A minibinder against the SPOR domain-containing protein of Proteus mirabilis

The starting design is a 93-residue minibinder that sets several strands and their connecting loops against a SPOR domain-containing protein from Proteus mirabilis.

Target sequence: PQPVSSSIAIAQGYYVQVGALSNQTNAQTWLTELTNALNTQGVINTTDGLHKVQLGPYSSKAQAETIKSALKQSKNIDGFIVSQ

Starting design: MSIADLFKDDDFLEKLKELAMELLDDDDESHFTVERQDTPNSPGLAIEFKDDDYFYFAFDKIDKKLFVTSMDDKKVSEDDLEAFRELFEEAAQ

Modelled complex:
Amino acid sequence: PQPVSSSIAIAQGYYVQVGALSNQTNAQTWLTELTNALNTQGVINTTDGLHKVQLGPYSSKAQAETIKSALKQSKNIDGFIVSQ
Amino acid sequence: MSIADLFKDDDFLEKLKELAMELLDDDDESHFTVERQDTPNSPGLAIEFKDDDYFYFAFDKIDKKLFVTSMDDKKVSEDDLEAFRELFEEAAQ
Repeated sequence: PQPVSSSIAIAQGYYVQVGALSNQTNAQTWLTELTNALNTQGVINTTDGLHKVQLGPYSSKAQAETIKSALKQSKNIDGFIVSQ
Repeated sequence: MSIADLFKDDDFLEKLKELAMELLDDDDESHFTVERQDTPNSPGLAIEFKDDDYFYFAFDKIDKKLFVTSMDDKKVSEDDLEAFRELFEEAAQ
């Protein structure tokens, strides 16, 4: 059988990960702060108790690179690009 | 040296790469890249194998918790992940 359901929970695309925290409330607060600051969208992607704070989805790697650069320029925050 | 400091220690990053090469049984260094993937309060590292993210390490500085994981449930045994945890523990004070 085809693994047709594996991609439904998280939208496909490029994301900029900006946090990796064990406390969900801290992760959500961080996500809210950054999505508001950059006027963009994001998700919490949780695996095995690690709450990954990810901005996106973005339709291209170039768009994600722009967001990553904006984080560094405006808030001196490091982030990295992941794809789903 | 604290666990968090290891995430920015170039000599330690090379040790992580060497262990990954041993665990994946591939001696071609050009197939492996260790990238810093820092976020606020959560330094991180990824090891890429043939341009695909394979291992991910993160340290939550708030809760003082180390995460040693593989990407996309790649077939990595718990013994392999434990080898990385032991490497961190040996290098930390």

Along one binder strand and the loop after it, Q37 rests on target F80, D38 lies near target D78, T39 covers target V18 and G19, P40 meets target W30 and I77, and S42 hydrogen-bonds to the backbone of target A20. Binder Y56, D60, D63 and F67 complete the interface around target Q17, L21, S22, G49, L50 and F80.

All structures and binding outcomes here are computational estimates, and none has been measured. Each step mutates the reference, meaning the best design so far, and is compared with it.

1. D38E lengthens an acidic residue near target D78, and Y56V replaces a tyrosine that hydrogen-bonds to target Q17 and lies against L50 and F80. The pair ranks far lower than the starting design. No reliable pose emerges, so the mutations cannot be judged separately, though losing the tyrosine's contacts is a plausible cost.

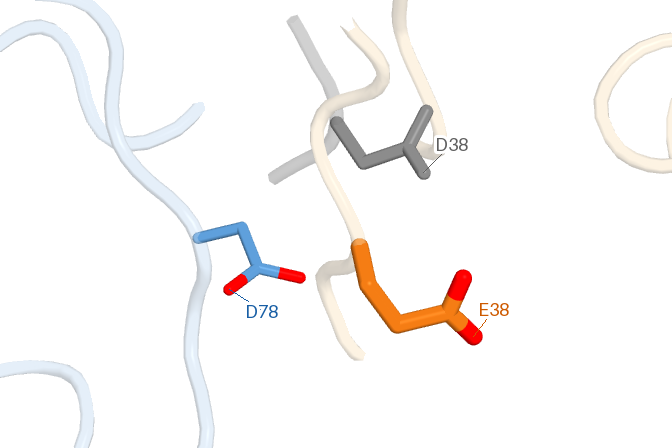
D38E beside target D78, with the old side chain in gray, the new one in orange and the target in blue. Dashes in these pictures mark polar contacts in a single prediction; the text goes by what most predictions agree on, which may be fewer bonds.

2. D63E extends a loop aspartate that hydrogen-bonds to target S22. The mutation is predicted to be advantageous and enters the reference. E63 only grazes target S22, N23 and N26, while binder N41 gains contact with target W30. The benefit may come from a small shift in how the binder sits, since the original hydrogen bond is gone.

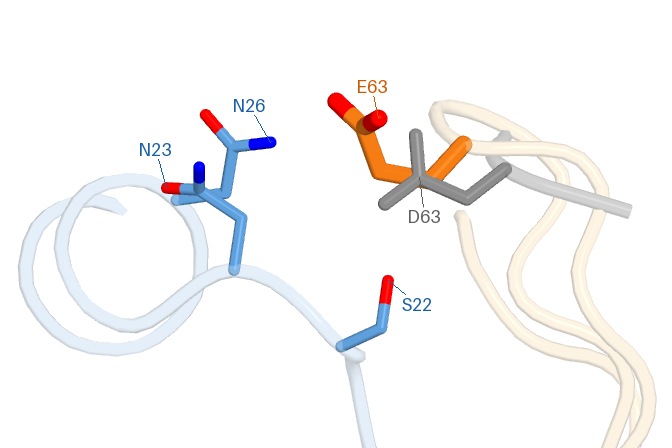
D63E with target S22, N23 and N26.

3. L45K puts a charge on a strand position that brushes target F80, and Y56M replaces the tyrosine facing target Q17, L50 and F80. The calculation strongly disfavors the pair and cannot place the binder with confidence. Lysine may be a poor neighbor for the phenyl ring, and methionine lacks the tyrosine's ring and hydroxyl, so either could be responsible.

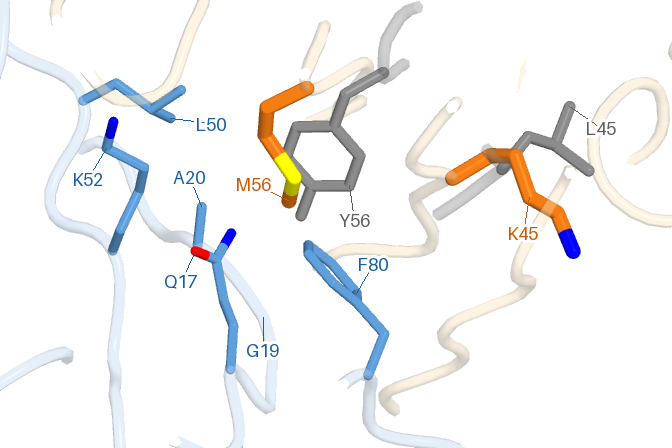
L45K and Y56M near target Q17, L50, K52 and F80.

4. S42N changes the loop serine that hydrogen-bonds to the backbone of target A20. This variant is predicted to bind much more weakly, and its placement is uncertain. A short hydroxyl can approach a backbone closely, and the larger amide probably cannot make the same bond in that space.

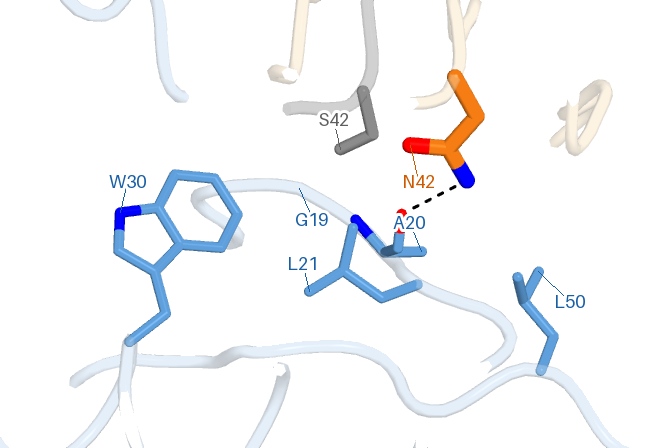
S42N among target G19, A20, L21 and W30.

5. D60Y replaces a strand aspartate that touches target L21 and hydrogen-bonds to both the backbone and side chain of target S22. It is computed to be highly unfavorable, with no dependable pose. A compact carboxylate can accept both bonds together, an arrangement that a bulky phenol is unlikely to reproduce.

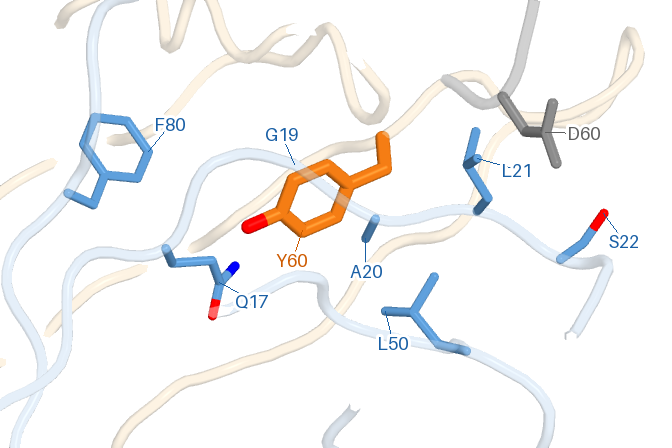
D60Y laid onto the earlier design's pose, near target A20, L21 and S22.

6. Y56E puts an acid in place of the tyrosine contacting target Q17, L50 and F80, while D73E alters a loop residue with no steady target contact. The variant ranks lower. E56 keeps a hydrogen bond to target Q17 and forms a salt bridge with target K52, and binder E35 pairs with target K68. However, the ring's packing disappears, as do the contacts of binder P40 with target I77 and binder N41 with target W30. The new charge pairs apparently do not repay the lost packing, although D73E may also contribute.

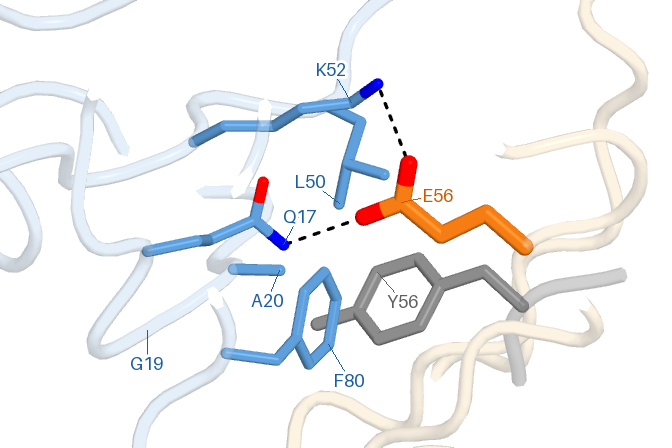
Y56E with target Q17, L50, K52 and F80.

7. D60S shortens the aspartate at target L21 and S22, and F67M replaces a strand phenylalanine lying against target S22, G49 and L50. Together they are predicted to be damaging. The binder adopts a different pose, with both new residues against target F80 and S60 bonded to the backbone of target I81. This suggests that one or both original residues help set its orientation.

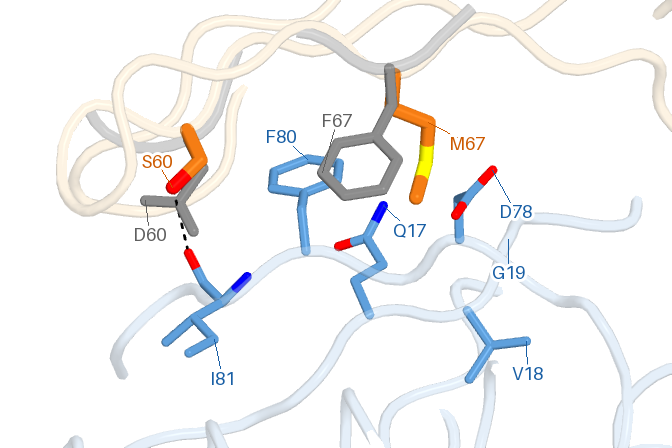
D60S and F67M near target F80 and I81, with the old binder laid onto the new pose.

8. T39S trims a threonine that, in the current reference, bonds to the backbone of target V18 and touches W30, and N41Y enlarges another loop residue touching target W30. The calculation favors the pair, and both mutations join D63E in the reference. S39 keeps the threonine's contacts and adds target I77, while Y41 lies against W30. Binder Q37 and S42 gain contact with target G19, and S42 also reaches W30. Removing a methyl may let the loop settle closer, and tyrosine offers the tryptophan a broad aromatic surface, but neither effect is isolated.

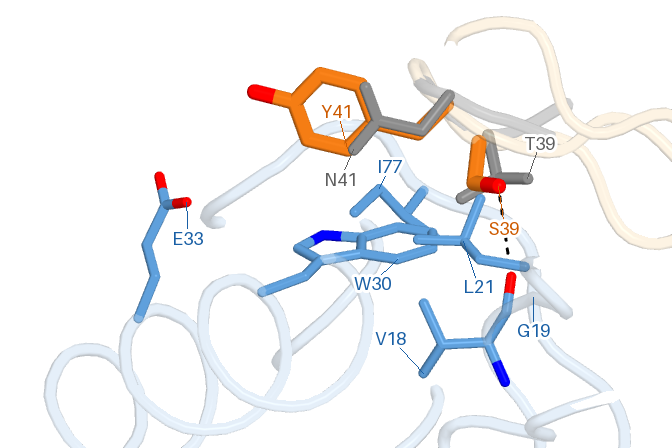
T39S and N41Y with target V18, G19, W30 and I77.

9. Y41N returns the residue on target W30 to asparagine, and D60Q puts a longer, neutral side chain in the position at target L21 and S22. The result ranks far below the reference and has no trustworthy pose. Earlier designs dock with N41, so disruption of the bonds to target S22 is the likelier cause.

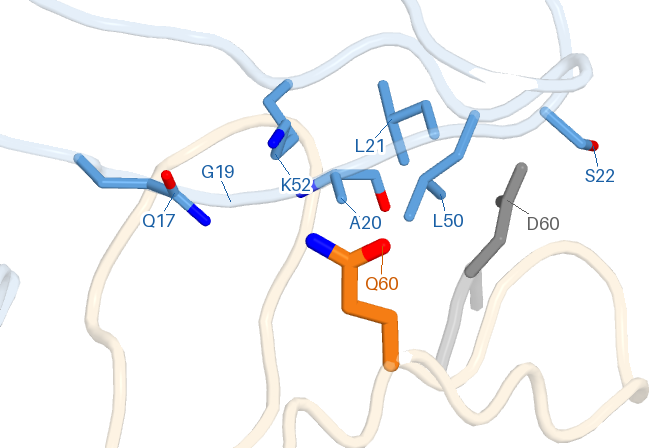
D60Q laid onto the earlier design's pose, near target L21, S22 and L50.

10. D60T and F67S put small hydroxyl residues in place of the aspartate bonded to target S22 and the ring resting on target S22 and L50. Much weaker binding is predicted. No clear binding arrangement is found, perhaps because both supports around target S22 change at once.

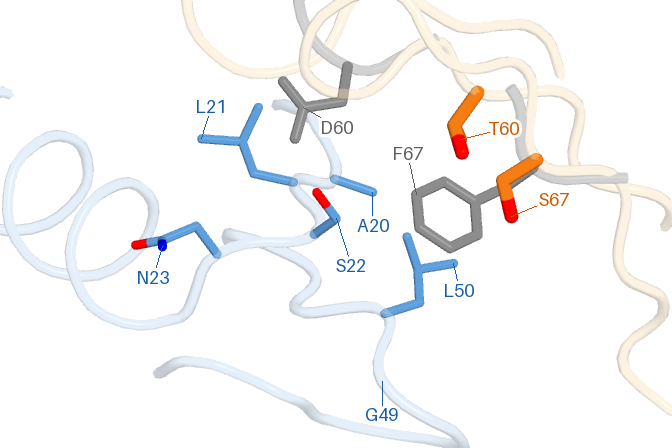
D60T and F67S laid onto the earlier design's pose, near target L21, S22 and L50.

11. D60F and F67Y place larger side chains at the same positions, opposite target L21, S22 and L50. The combination is strongly disfavored by the calculation, and the pose is unresolved. Phenylalanine cannot accept the aspartate's hydrogen bonds, and step 5 suggests that a ring at position 60 could explain the loss alone. Little can be inferred about F67Y.

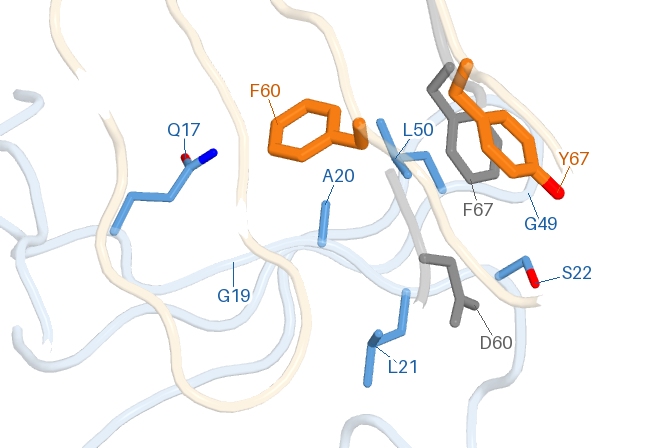
D60F and F67Y laid onto the earlier design's pose, near target L21, S22, G49 and L50.

12. F49R replaces a binder strand phenylalanine that has no steady contact with the target. The variant ranks higher and becomes the reference. R49 makes no lasting contact either, so the interface contacts do not explain the gain.

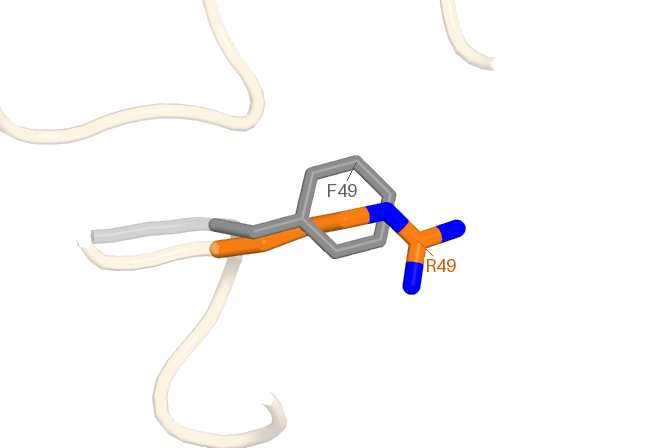
F49R, with no target residue close enough to be drawn.

13. F67N exchanges the ring against target S22 and L50 for a small amide. The mutation is computed to be unfavorable. N67 still touches target L50 but loses S22. Elsewhere, hydrogen bonds to target Q17 and D78 appear, while binder Q37 loses its packing with target G19, and binder S39 its packing with target W30 and I77. The ring probably helps seat the binder beyond its immediate neighbors.

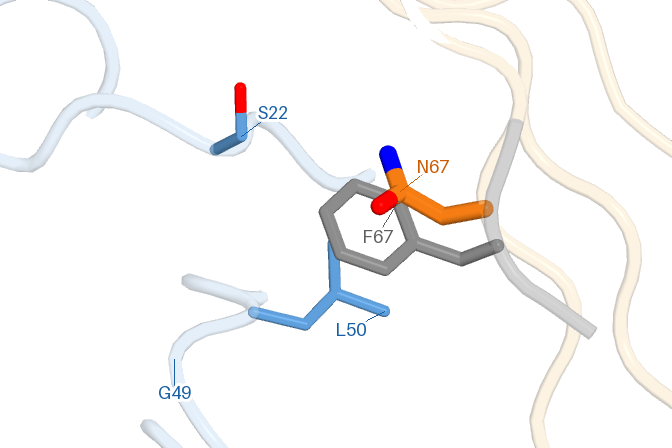
F67N with target S22, G49 and L50.

14. Q37W introduces an indole where a strand glutamine fits against target V18, G19 and F80. It is predicted to be severely damaging. W37 contacts target D78 and F80 but leaves V18 and G19, and binder E35 loses its contact with F80. Tryptophan seems too broad to follow the target strand as glutamine does.

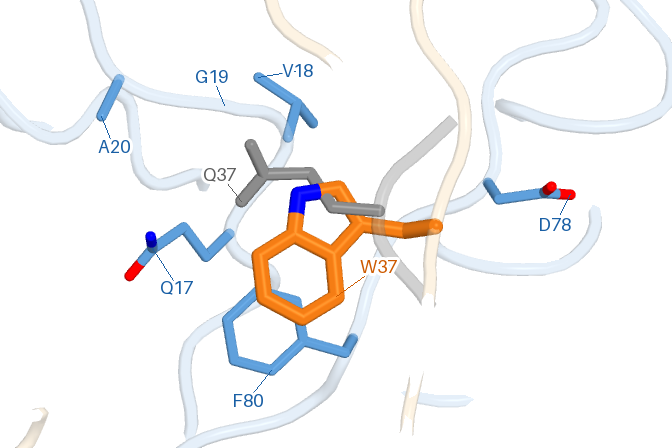
Q37W with target V18, G19, D78 and F80.

15. Y56F removes just the hydroxyl from the tyrosine that bonds to target Q17 and contacts A20, L50 and F80. The design ranks far lower. F56 retains the ring's contacts, but the bond to target Q17 is lost, and binder S42 trades contact with target W30 for A20. That hydrogen bond therefore appears important, and with step 6 the result suggests that this position needs both ring and hydroxyl.

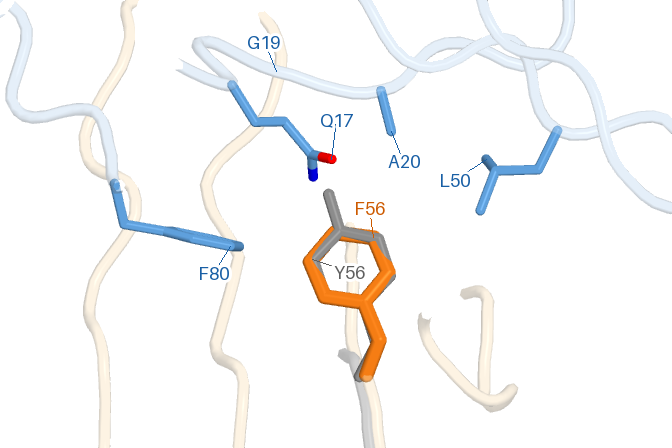
Y56F with target Q17, A20, L50 and F80.

16. D38V removes a negative charge from a loop residue that touches the similarly charged target D78 and shares a backbone-to-backbone hydrogen bond with it. The variant is predicted to bind more weakly. V38 keeps both the bond and the contact, and binder S42 gains contact with target A20, so the contacts offer no clear explanation. Aspartate may support a loop shape that branched valine adopts less easily.

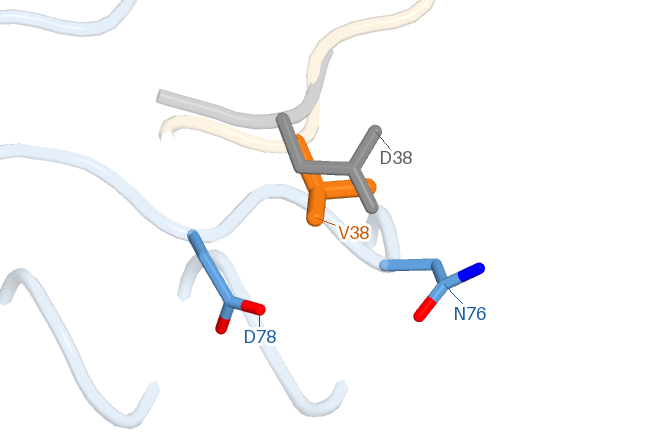
D38V with target N76 and D78.

17. D38L places a longer hydrophobic side chain at the same aspartate position beside target D78. It is computed to be very unfavorable. The contacts match those of the valine variant and leave the larger loss unexplained. Any benefit from removing charge repulsion seems outweighed, possibly by the loop's preference for a short polar residue.

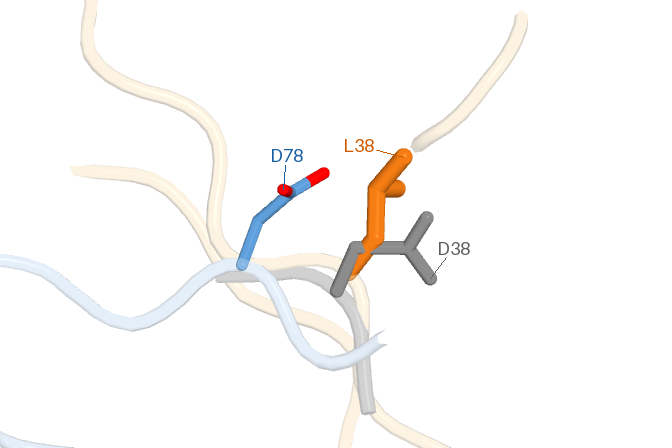
D38L beside target D78.

18. R36L replaces a strand arginine that skims target D78, G79 and F80, and S39K replaces the serine bonded to the backbone of target V18 and nestled against W30 and I77. The pair ranks far below the reference, and no convincing complex is modelled. Lysine is probably too long for the serine's niche, though an effect of R36L cannot be excluded.

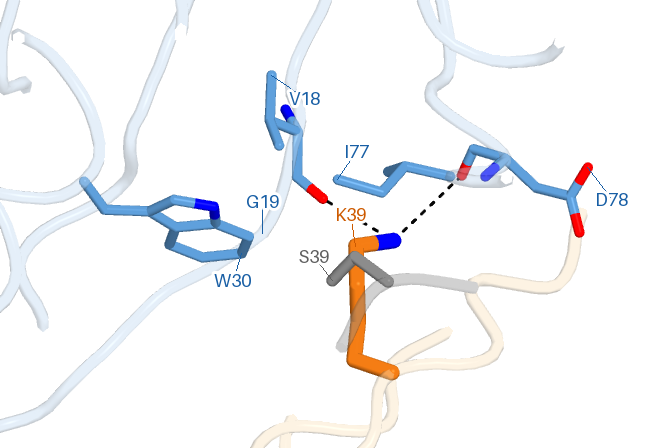
S39K with target V18, G19, W30 and I77.

The best design overall is the reference from step 12, carrying T39S, N41Y, F49R and D63E. It ranks far higher than the starting design, and its interface is predicted with confidence.

Final design: MSIADLFKDDDFLEKLKELAMELLDDDDESHFTVERQDSPYSPGLAIERKDDDYFYFAFDKIEKKLFVTSMDDKKVSEDDLEAFRELFEEAAQ

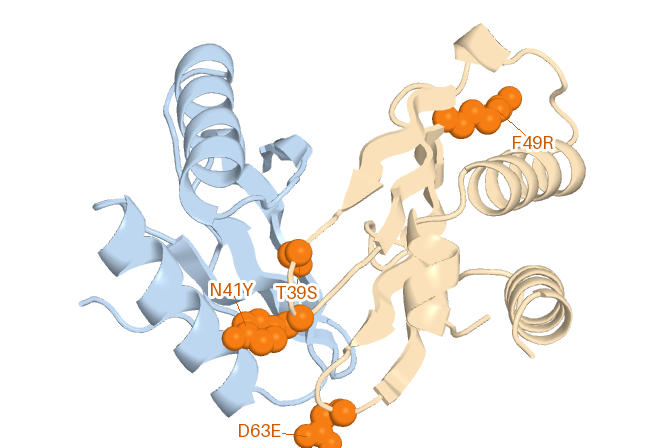
The whole final complex, with the target in pale blue, the binder in pale orange and the side chains that differ from the start as orange spheres.

Against this target, the predictions favor a binder that follows the strand from target Q17 to L21 closely, with small polar side chains bonding to its backbone and rings covering the hydrophobic residues alongside. In the binder loop, that means serines at 39 and 42 for the backbone of target V18 and A20, with P40 and Y41 against target W30. S39 and Y41 are supported as a pair. On the binder strands, the preferred residues are a slender glutamine at 37, a tyrosine at 56 that bonds to target Q17 while covering L50 and F80, an aspartate at 60 for target S22, and a phenylalanine at 67 over target S22 and L50. Binder D38, R49 and E63 are also favored, for reasons their own contacts do not establish.

The calculations argue against added bulk at binder positions 37, 42 and 60, and probably at 39. They also disfavor removing the hydroxyl at 56, shrinking the ring at 67 to an amide, or making position 38 hydrophobic to escape a neighboring like charge. Exchanging aromatic packing for salt bridges brings no predicted benefit in the one variant that does so.